# Shaping a minibinder against a bacterial cupin

How does a small helical protein hold on to a surface that mixes acidic and basic side chains, exposed backbone and nonpolar patches? Every polar group it covers gives up water and needs something in return. Our target, a bacterial cupin domain-containing protein, poses this problem to a 72-residue minibinder.

Target: MPRQRQGMTCGKGQPWETSMTGRFTSSSEVRREALPWGTLAWFSSPADTGARSLVVLEVDLKPEAGHAFHKHPSQEEVIYVIEGEVEQWVDQEKRMLVPGDSAFIGPDVVHASFNAGKGDAKLLAILSPAIGEEGYELVDVEGVEPWASIR

Starting binder: SSERRVERALVEKYRELVAEGKAKDYQDFTAAAYEMAAANRDVLSPEELRRVRRRARRRLVRDGVLKLARLQ

Computed backbone of the complex, before any changes:
Amino acid sequence: MPRQRQGMTCGKGQPWETSMTGRFTSSSEVRREALPWGTLAWFSSPADTGARSLVVLEVDLKPEAGHAFHKHPSQEEVIYVIEGEVEQWVDQEKRMLVPGDSAFIGPDVVHASFNAGKGDAKLLAILSPAIGEEGYELVDVEGVEPWASIR
Amino acid sequence: SSERRVERALVEKYRELVAEGKAKDYQDFTAAAYEMAAANRDVLSPEELRRVRRRARRRLVRDGVLKLARLQ
Repeated sequence: MPRQRQGMTCGKGQPWETSMTGRFTSSSEVRREALPWGTLAWFSSPADTGARSLVVLEVDLKPEAGHAFHKHPSQEEVIYVIEGEVEQWVDQEKRMLVPGDSAFIGPDVVHASFNAGKGDAKLLAILSPAIGEEGYELVDVEGVEPWASIR
Repeated sequence: SSERRVERALVEKYRELVAEGKAKDYQDFTAAAYEMAAANRDVLSPEELRRVRRRARRRLVRDGVLKLARLQ
């Protein structure tokens, strides 16, 4: 008699069956989420591409608005400016970013991005690791001092 | 001035939302402030709009309508 009737492959996916090879995401087909301050385009996330590590958002910021002070407790983030002028905050310091500039934000570090120009601004946000099906964990702190009063 | 008029409008809008049970936290104030900025960006500069927001926030906090959390 065989010692092994059914291997671990029965009833469970193989490592290669749970792996993702890749996906193409067209800008015309990307899932867009509208917010009071702008728009998120979800180019990579667990829900949208099956990503396990990289979350990639294209972010549009309305004039005189922005993603106010918040943090991601367990995720690193890079913000890269594609278009317009962005008043970027990291912790309690700010810097004006122009197209081609970037900021790195460590885990649990409060940050915010505001559109400093009269037209739309656009940036790329890259976060890792992916958290849950949405891809990130967001803690709003805009009502917490010093953030509530600093701007 | 235009600043004072817009400041009063923002304060009154937020008070109305609170009274109607439609505003509960700071993010609701932020949304109202962004609507104010959009409606007035051709009349007020970015600096003036920021000043209006700060004054409205301070007034609403002073009057107990808007709550801020403190660092522990």

All structures and binding effects here are computed, and none has been tested by experiment. Each design is compared with the baseline, the best binder so far, and substitutions are always in the binder.

## 1. Position 71

Q: Leu71, in the binder's tail loop, rests on target Val144. Would Leu71→Tyr make the complex more or less stable?

A: About equally stable, by prediction. Tyrosine hydrogen-bonds to target Lys71 and touches Val110, Val141, Val144 and Trp147, yet these extra contacts bring no clear gain. Leucine stays.

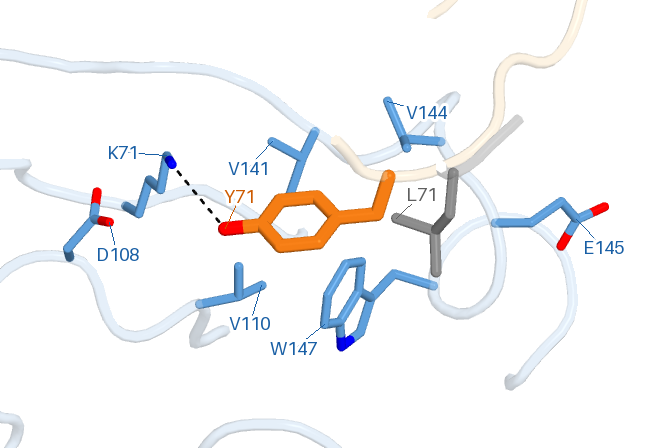
Leu71→Tyr near target Lys71, Val144 and Trp147, with the old side chain gray, the new one orange and target residues blue. Dashes in these pictures mark polar contacts in a single prediction; the discussion ignores those that don't recur across predictions.

## 2. Position 46

Q: Pro46, in helix 3, lies against target Glu64. Is the binder improved by Pro46→Arg?

A: In the model, yes. Arginine forms a salt bridge with Glu64 and hydrogen-bonds to the target's Ala116 backbone, polar bonds that proline cannot offer and that probably explain the gain. Binder Arg50 also pairs with target Glu87, while nearing Lys94. This becomes the baseline.

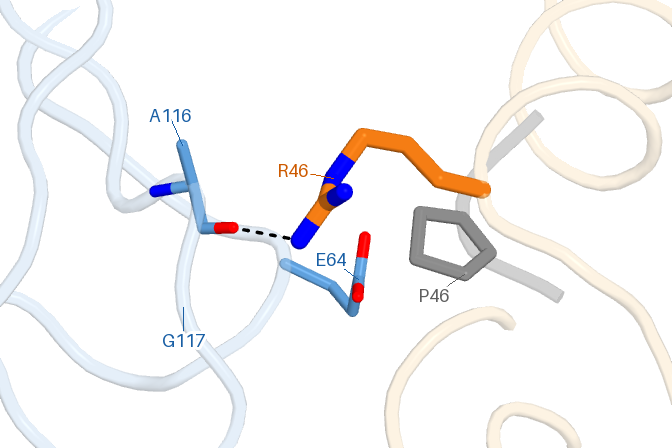
Pro46→Arg with target Glu64 and Ala116.

## 3. Position 30

Q: Thr30, in helix 2, hydrogen-bonds to target Glu142. Suppose we introduce Thr30→Val: what happens to binding?

A: Predicted binding drops sharply, and no reliable docked arrangement emerges. Valine has nearly threonine's shape but lacks its hydroxyl, so it probably leaves the carboxylate covered and unpartnered. Threonine stays.

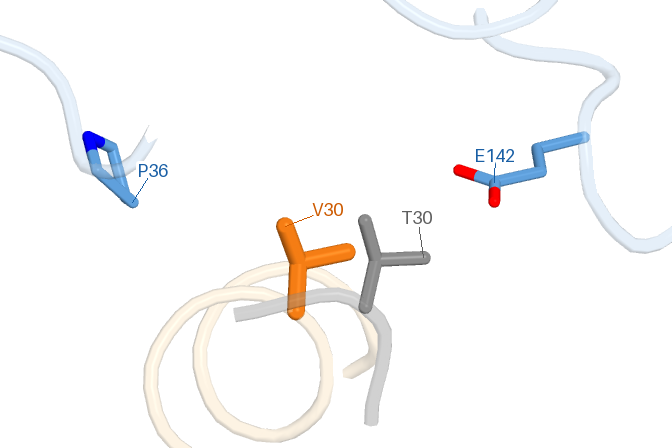
Thr30→Val with target Pro36 and Glu142.

## 4. Positions 41, 50, 57 and 71

Q: Binder Arg41 and Arg57 hydrogen-bond to the target backbone at Lys118 and Ala148, respectively. Arg50 pairs with target Glu87, and Leu71 touches Val144 and Trp147. Is binding gained or reduced with Arg41→Phe/Arg50→Lys/Arg57→Trp/Leu71→Asp?

A: Greatly reduced, the model suggests, and it cannot place the binder with confidence. Losing arginine's backbone bonds or putting a charge on a nonpolar patch could each hurt, but we cannot separate the causes. The baseline stands.

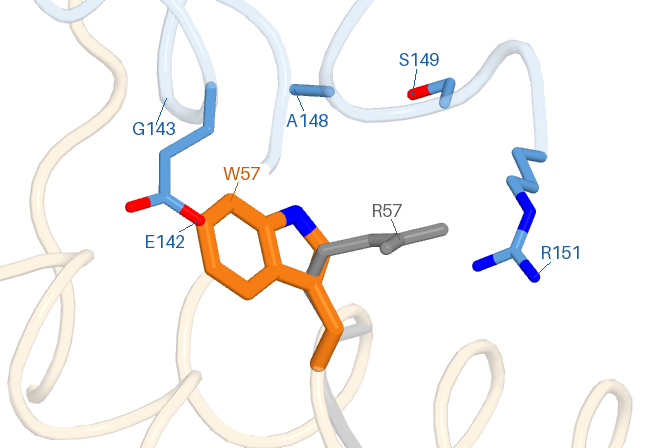
Arg57→Trp, laid onto the baseline's pose, near target Ala148 and Arg151.

## 5. Position 26

Q: Tyr26, in helix 2, lies over target Glu142 and Gly143. Would Tyr26→Asn leave the complex more or less stable?

A: Far less stable in the prediction, with no convincing binding mode. Glycine leaves backbone exposed for a flat ring to cover, and asparagine is probably too small for that job. Tyrosine stays.

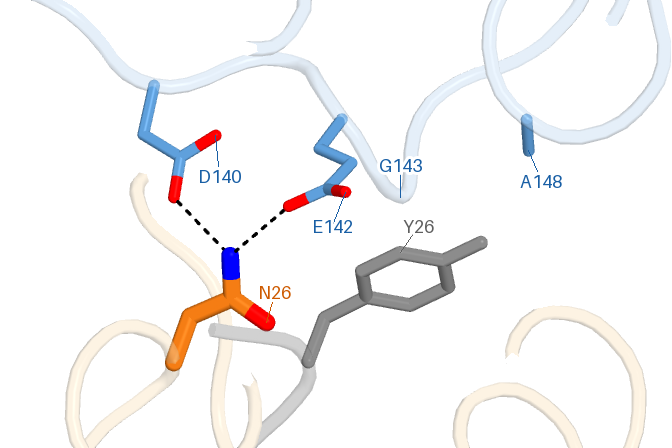
Tyr26→Asn with target Glu142, Gly143 and Ala148.

## 6. Positions 34, 37, 50 and 69

Q: Binder Tyr34 sits on target Trp37 and Glu64 through Gly66, hydrogen-bonding to the Gly66 backbone, while Ala37 grazes Glu64. Arg50 pairs with target Glu87 near Lys94 and Arg151, and Ala69 bonds backbone to backbone with Gly143 and Glu145. Does Tyr34→Phe/Ala37→Gln/Arg50→Glu/Ala69→Glu improve the binder?

A: The prediction says it does. Phe34 gives up the hydrogen bond but adds contact with target Phe114, Gln37 bonds to the Glu64 backbone, and Glu69 keeps the backbone pairing. Glu50 sits near the like-charged Glu87, but repulsion from Lys94 and Arg151 is gone. Elsewhere, binder Arg54 reaches the target's Ser149 backbone, while Ala31 loses touch with Pro36. This design alone cannot assign credit, and all four substitutions enter the baseline.

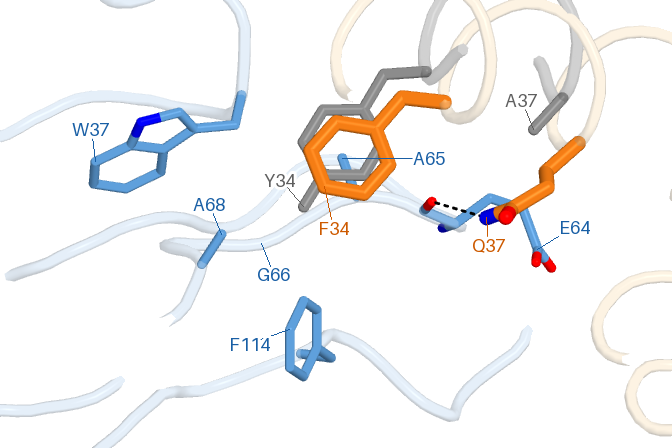
Tyr34→Phe/Ala37→Gln with target Trp37, Glu64, Gly66 and Phe114.

## 7. Position 50

Q: Glu50, in helix 3, lies near the target's acidic Glu87. What happens to binding if we revert it with Glu50→Arg?

A: Predicted binding decreases. The salt bridge to Glu87 returns, but so does proximity to target Lys94 and Arg151, and binder Arg54 loses its bonds to the Ser149 and Ile150 backbone. The surrounding charge seems to outweigh one attractive pair. Glutamate stays.

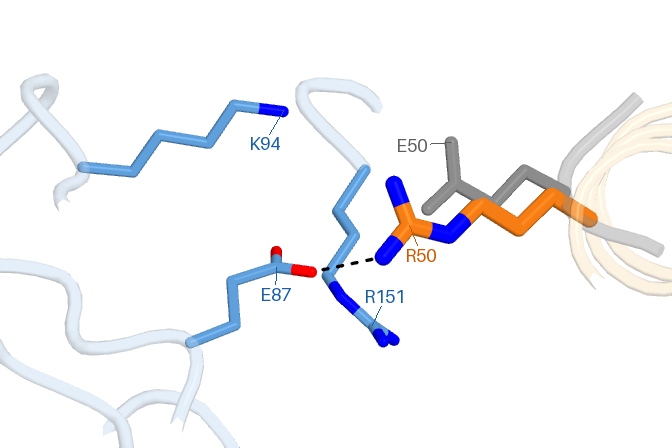
Glu50→Arg among target Glu87, Lys94 and Arg151.

## 8. Position 37

Q: Gln37, in helix 2, touches target Glu64 and hydrogen-bonds to its backbone. Is binding gained or reduced with Gln37→Ala?

A: Neither; computed binding is about unchanged. Alanine still touches Glu64, and the lost bond may be worth little more than a bond to water. Glutamine stays.

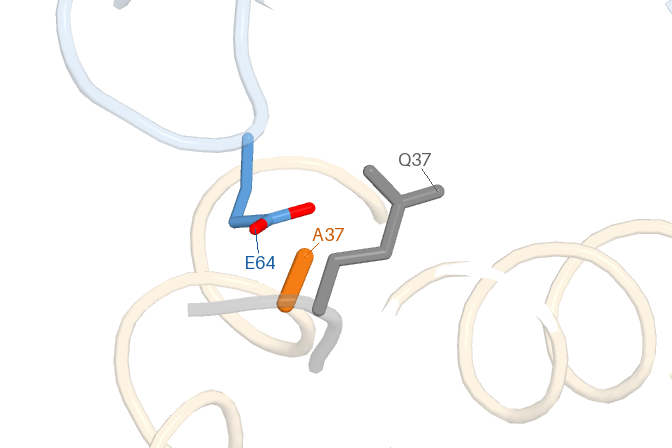
Gln37→Ala beside target Glu64.

## 9. Positions 34, 46, 53 and 69

Q: Binder Phe34 sits on target Trp37, Ala65, Gly66 and Phe114. In this baseline model Arg46 only brushes target Glu87 and Ala116, Arg53 lies against Arg151, and Glu69 pairs with the Gly143 and Glu145 backbone. Would Phe34→Met/Arg46→Gln/Arg53→Asp/Glu69→Arg make the complex more or less stable?

A: Much less stable by prediction, and the binder finds no dependable position. Losing the ring is a plausible cause, but the three charge changes could also contribute. None is kept.

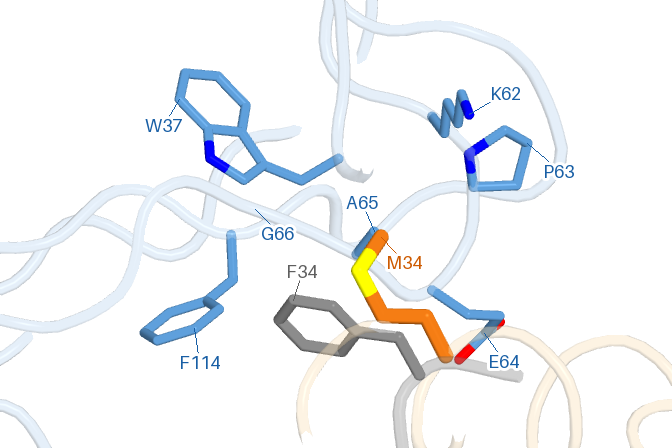
Phe34→Met, laid onto the baseline's pose, near target Trp37, Gly66 and Phe114.

## 10. Position 49

Q: Leu49, in helix 3, just reaches target Glu64. Is the binder improved by Leu49→Thr?

A: Apparently not; modelled binding worsens. Threonine makes no consistent target contact, and binder Arg41 loses its bond to the Lys118 backbone. These changes explain little, though a β-branched residue may suit the helix less well. Leucine stays.

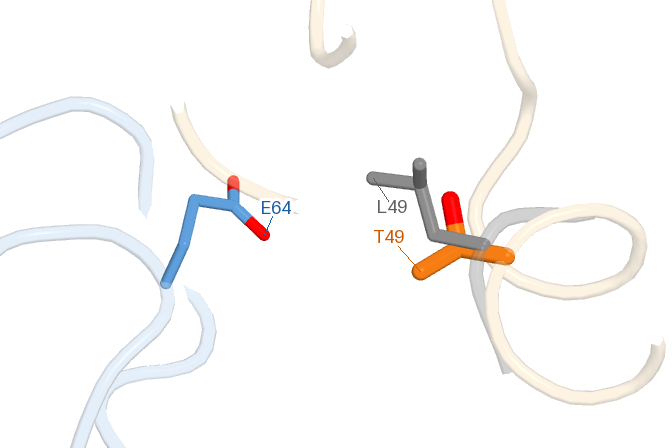
Leu49→Thr near target Glu64.

## 11. Position 38

Q: Ala38, in helix 2, skims target Glu64. Suppose we introduce Ala38→Asn: how does binding respond?

A: Predicted binding stays put. Asparagine only grazes target Pro63 and Glu64. Binder Arg41 again loses its Lys118 bond, so that loss alone is unlikely to explain design 10. Alanine stays.

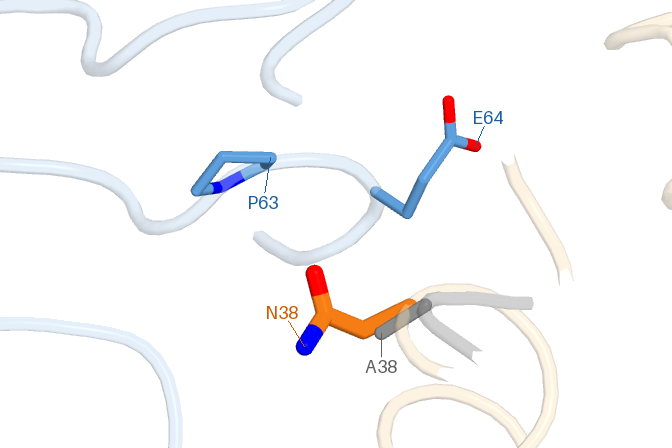
Ala38→Asn near target Pro63 and Glu64.

## 12. Position 34

Q: Phe34, in helix 2, covers target Trp37, Ala65, Gly66 and Phe114. Is binding gained or reduced with Phe34→Glu?

A: It is predicted to fall steeply, with no trustworthy complex. Glutamate removes the ring and would have to shed water against a largely nonpolar patch, probably a costly exchange. Phenylalanine stays.

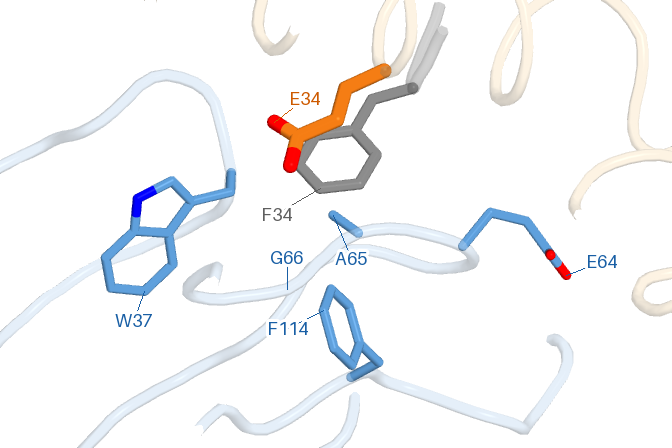
Phe34→Glu with target Trp37, Ala65, Gly66 and Phe114.

## 13. Position 31

Q: Ala31, in helix 2, now has no consistent target contact. Would Ala31→Leu make the complex more or less stable?

A: More stable, in the model. Leucine reaches target Pro36, and its longer side chain likely helps by covering that nonpolar ring. This becomes the baseline.

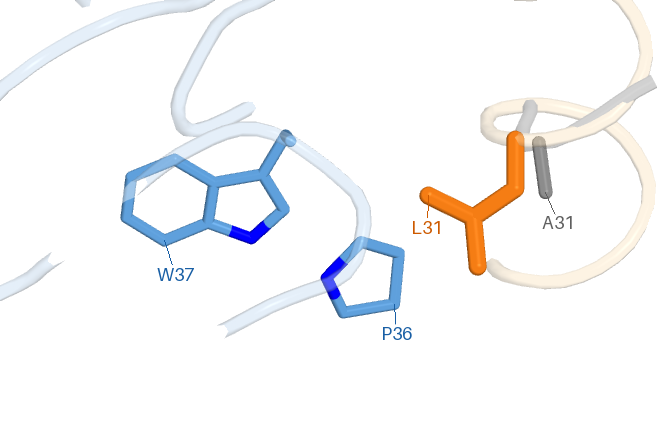
Ala31→Leu with target Pro36 and Trp37.

## 14. Position 70

Q: Arg70, in the tail loop, lightly touches target Val144. Does Arg70→Lys improve the binder?

A: It appears not; the prediction hardly changes. Lysine keeps the charge and the same glancing contact, so the target probably senses little difference. Arginine stays.

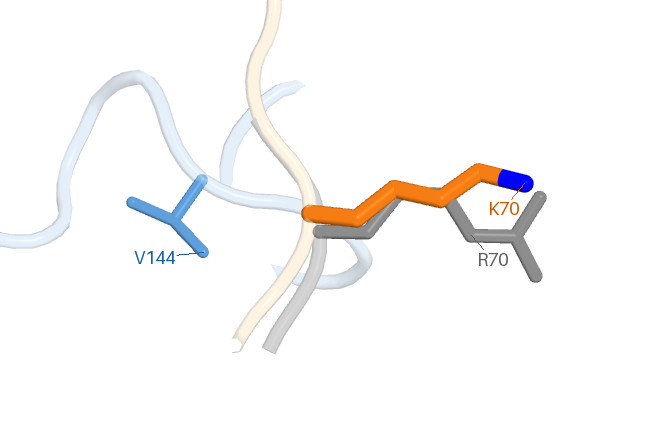
Arg70→Lys near target Val144.

## 15. Position 30

Q: Binder Thr30 donates a hydrogen bond to target Glu142. What happens to binding with Thr30→His?

A: Predicted binding decreases greatly. Histidine still bonds to Glu142 and presses against it, but binder Arg46 loses contact with target Ala116, and Glu69 with Val144. The larger ring may shift the binder. Taken with valine, this suggests the position needs both a donor and small size. Threonine stays.

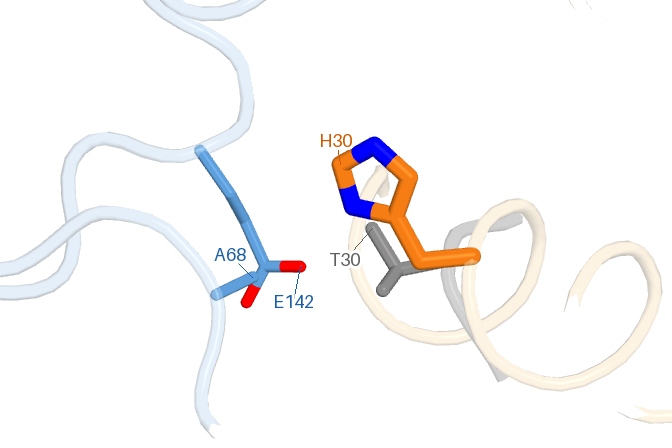
Thr30→His with target Ala68 and Glu142.

## 16. Position 37

Q: With Leu31 in place, binder Gln37 still bonds to the target's Glu64 backbone. Is binding now gained or reduced with Gln37→Ala?

A: Neither, according to the model. Alanine again keeps contact with Glu64, so the hydrogen bond looks dispensable in both backgrounds. The baseline stands.

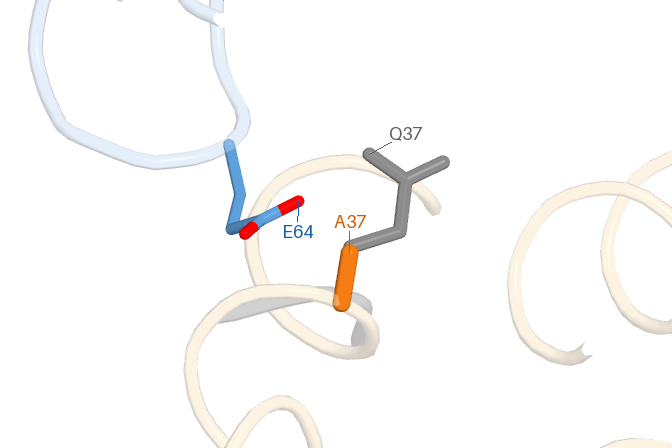
Gln37→Ala next to target Glu64.

## 17. Position 34

Q: Binder Phe34 spans target Trp37, Ala65, Gly66 and Phe114. Would Phe34→Ala leave the complex more or less stable?

A: Far less stable, by prediction. Of that patch, alanine reaches only Ala65. Since it adds no charge, the missing ring itself seems costly, as it probably was with glutamate. Phenylalanine stays.

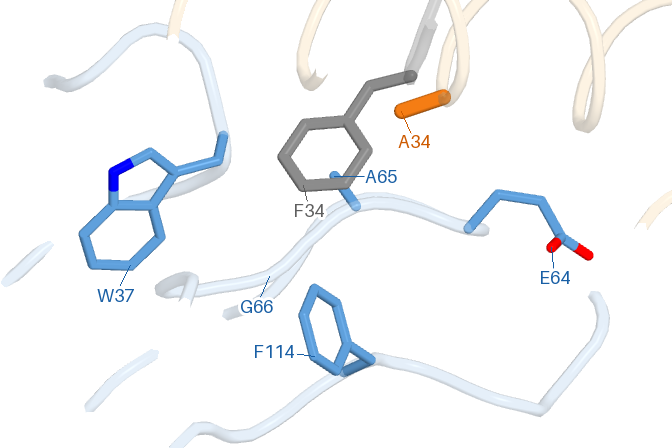
Phe34→Ala with target Trp37, Ala65, Gly66 and Phe114.

## What this target wants

The best binder is design 13, carrying Ala31→Leu/Tyr34→Phe/Ala37→Gln/Pro46→Arg/Arg50→Glu/Ala69→Glu. It is predicted to bind far better than the start, with a confidently modelled interface.

Final binder: SSERRVERALVEKYRELVAEGKAKDYQDFTLAAFEMQAANRDVLSREELERVRRRARRRLVRDGVLKLERLQ

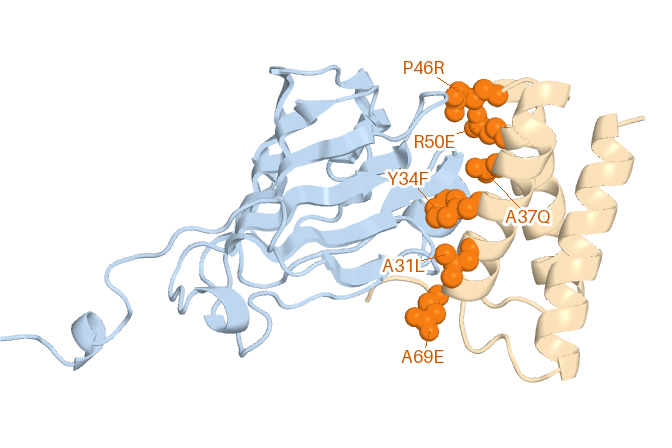
The final complex, with the target pale blue, the binder pale orange and side chains that differ from the start as orange spheres.

The predictions favor an interface built on binder helix 2: an aromatic ring at 26 over target Glu142 and Gly143, a small hydroxyl-bearing residue at 30 for Glu142, leucine at 31 on Pro36, and an aromatic ring at 34 against Trp37 and Phe114.

In helix 3, they favor arginine at 46 near target Glu64 and Ala116, leucine at 49, and glutamate over arginine at 50. Binder Arg41, Arg54, Arg57 and the main chain at 69 also bond to the target's backbone, though no design isolates their worth. Positions 37, 38, 70 and 71 tolerate the single substitutions tried.

The models argue against giving up either ring, making position 30 nonpolar or bulky, and choosing a salt bridge without considering the charges around it.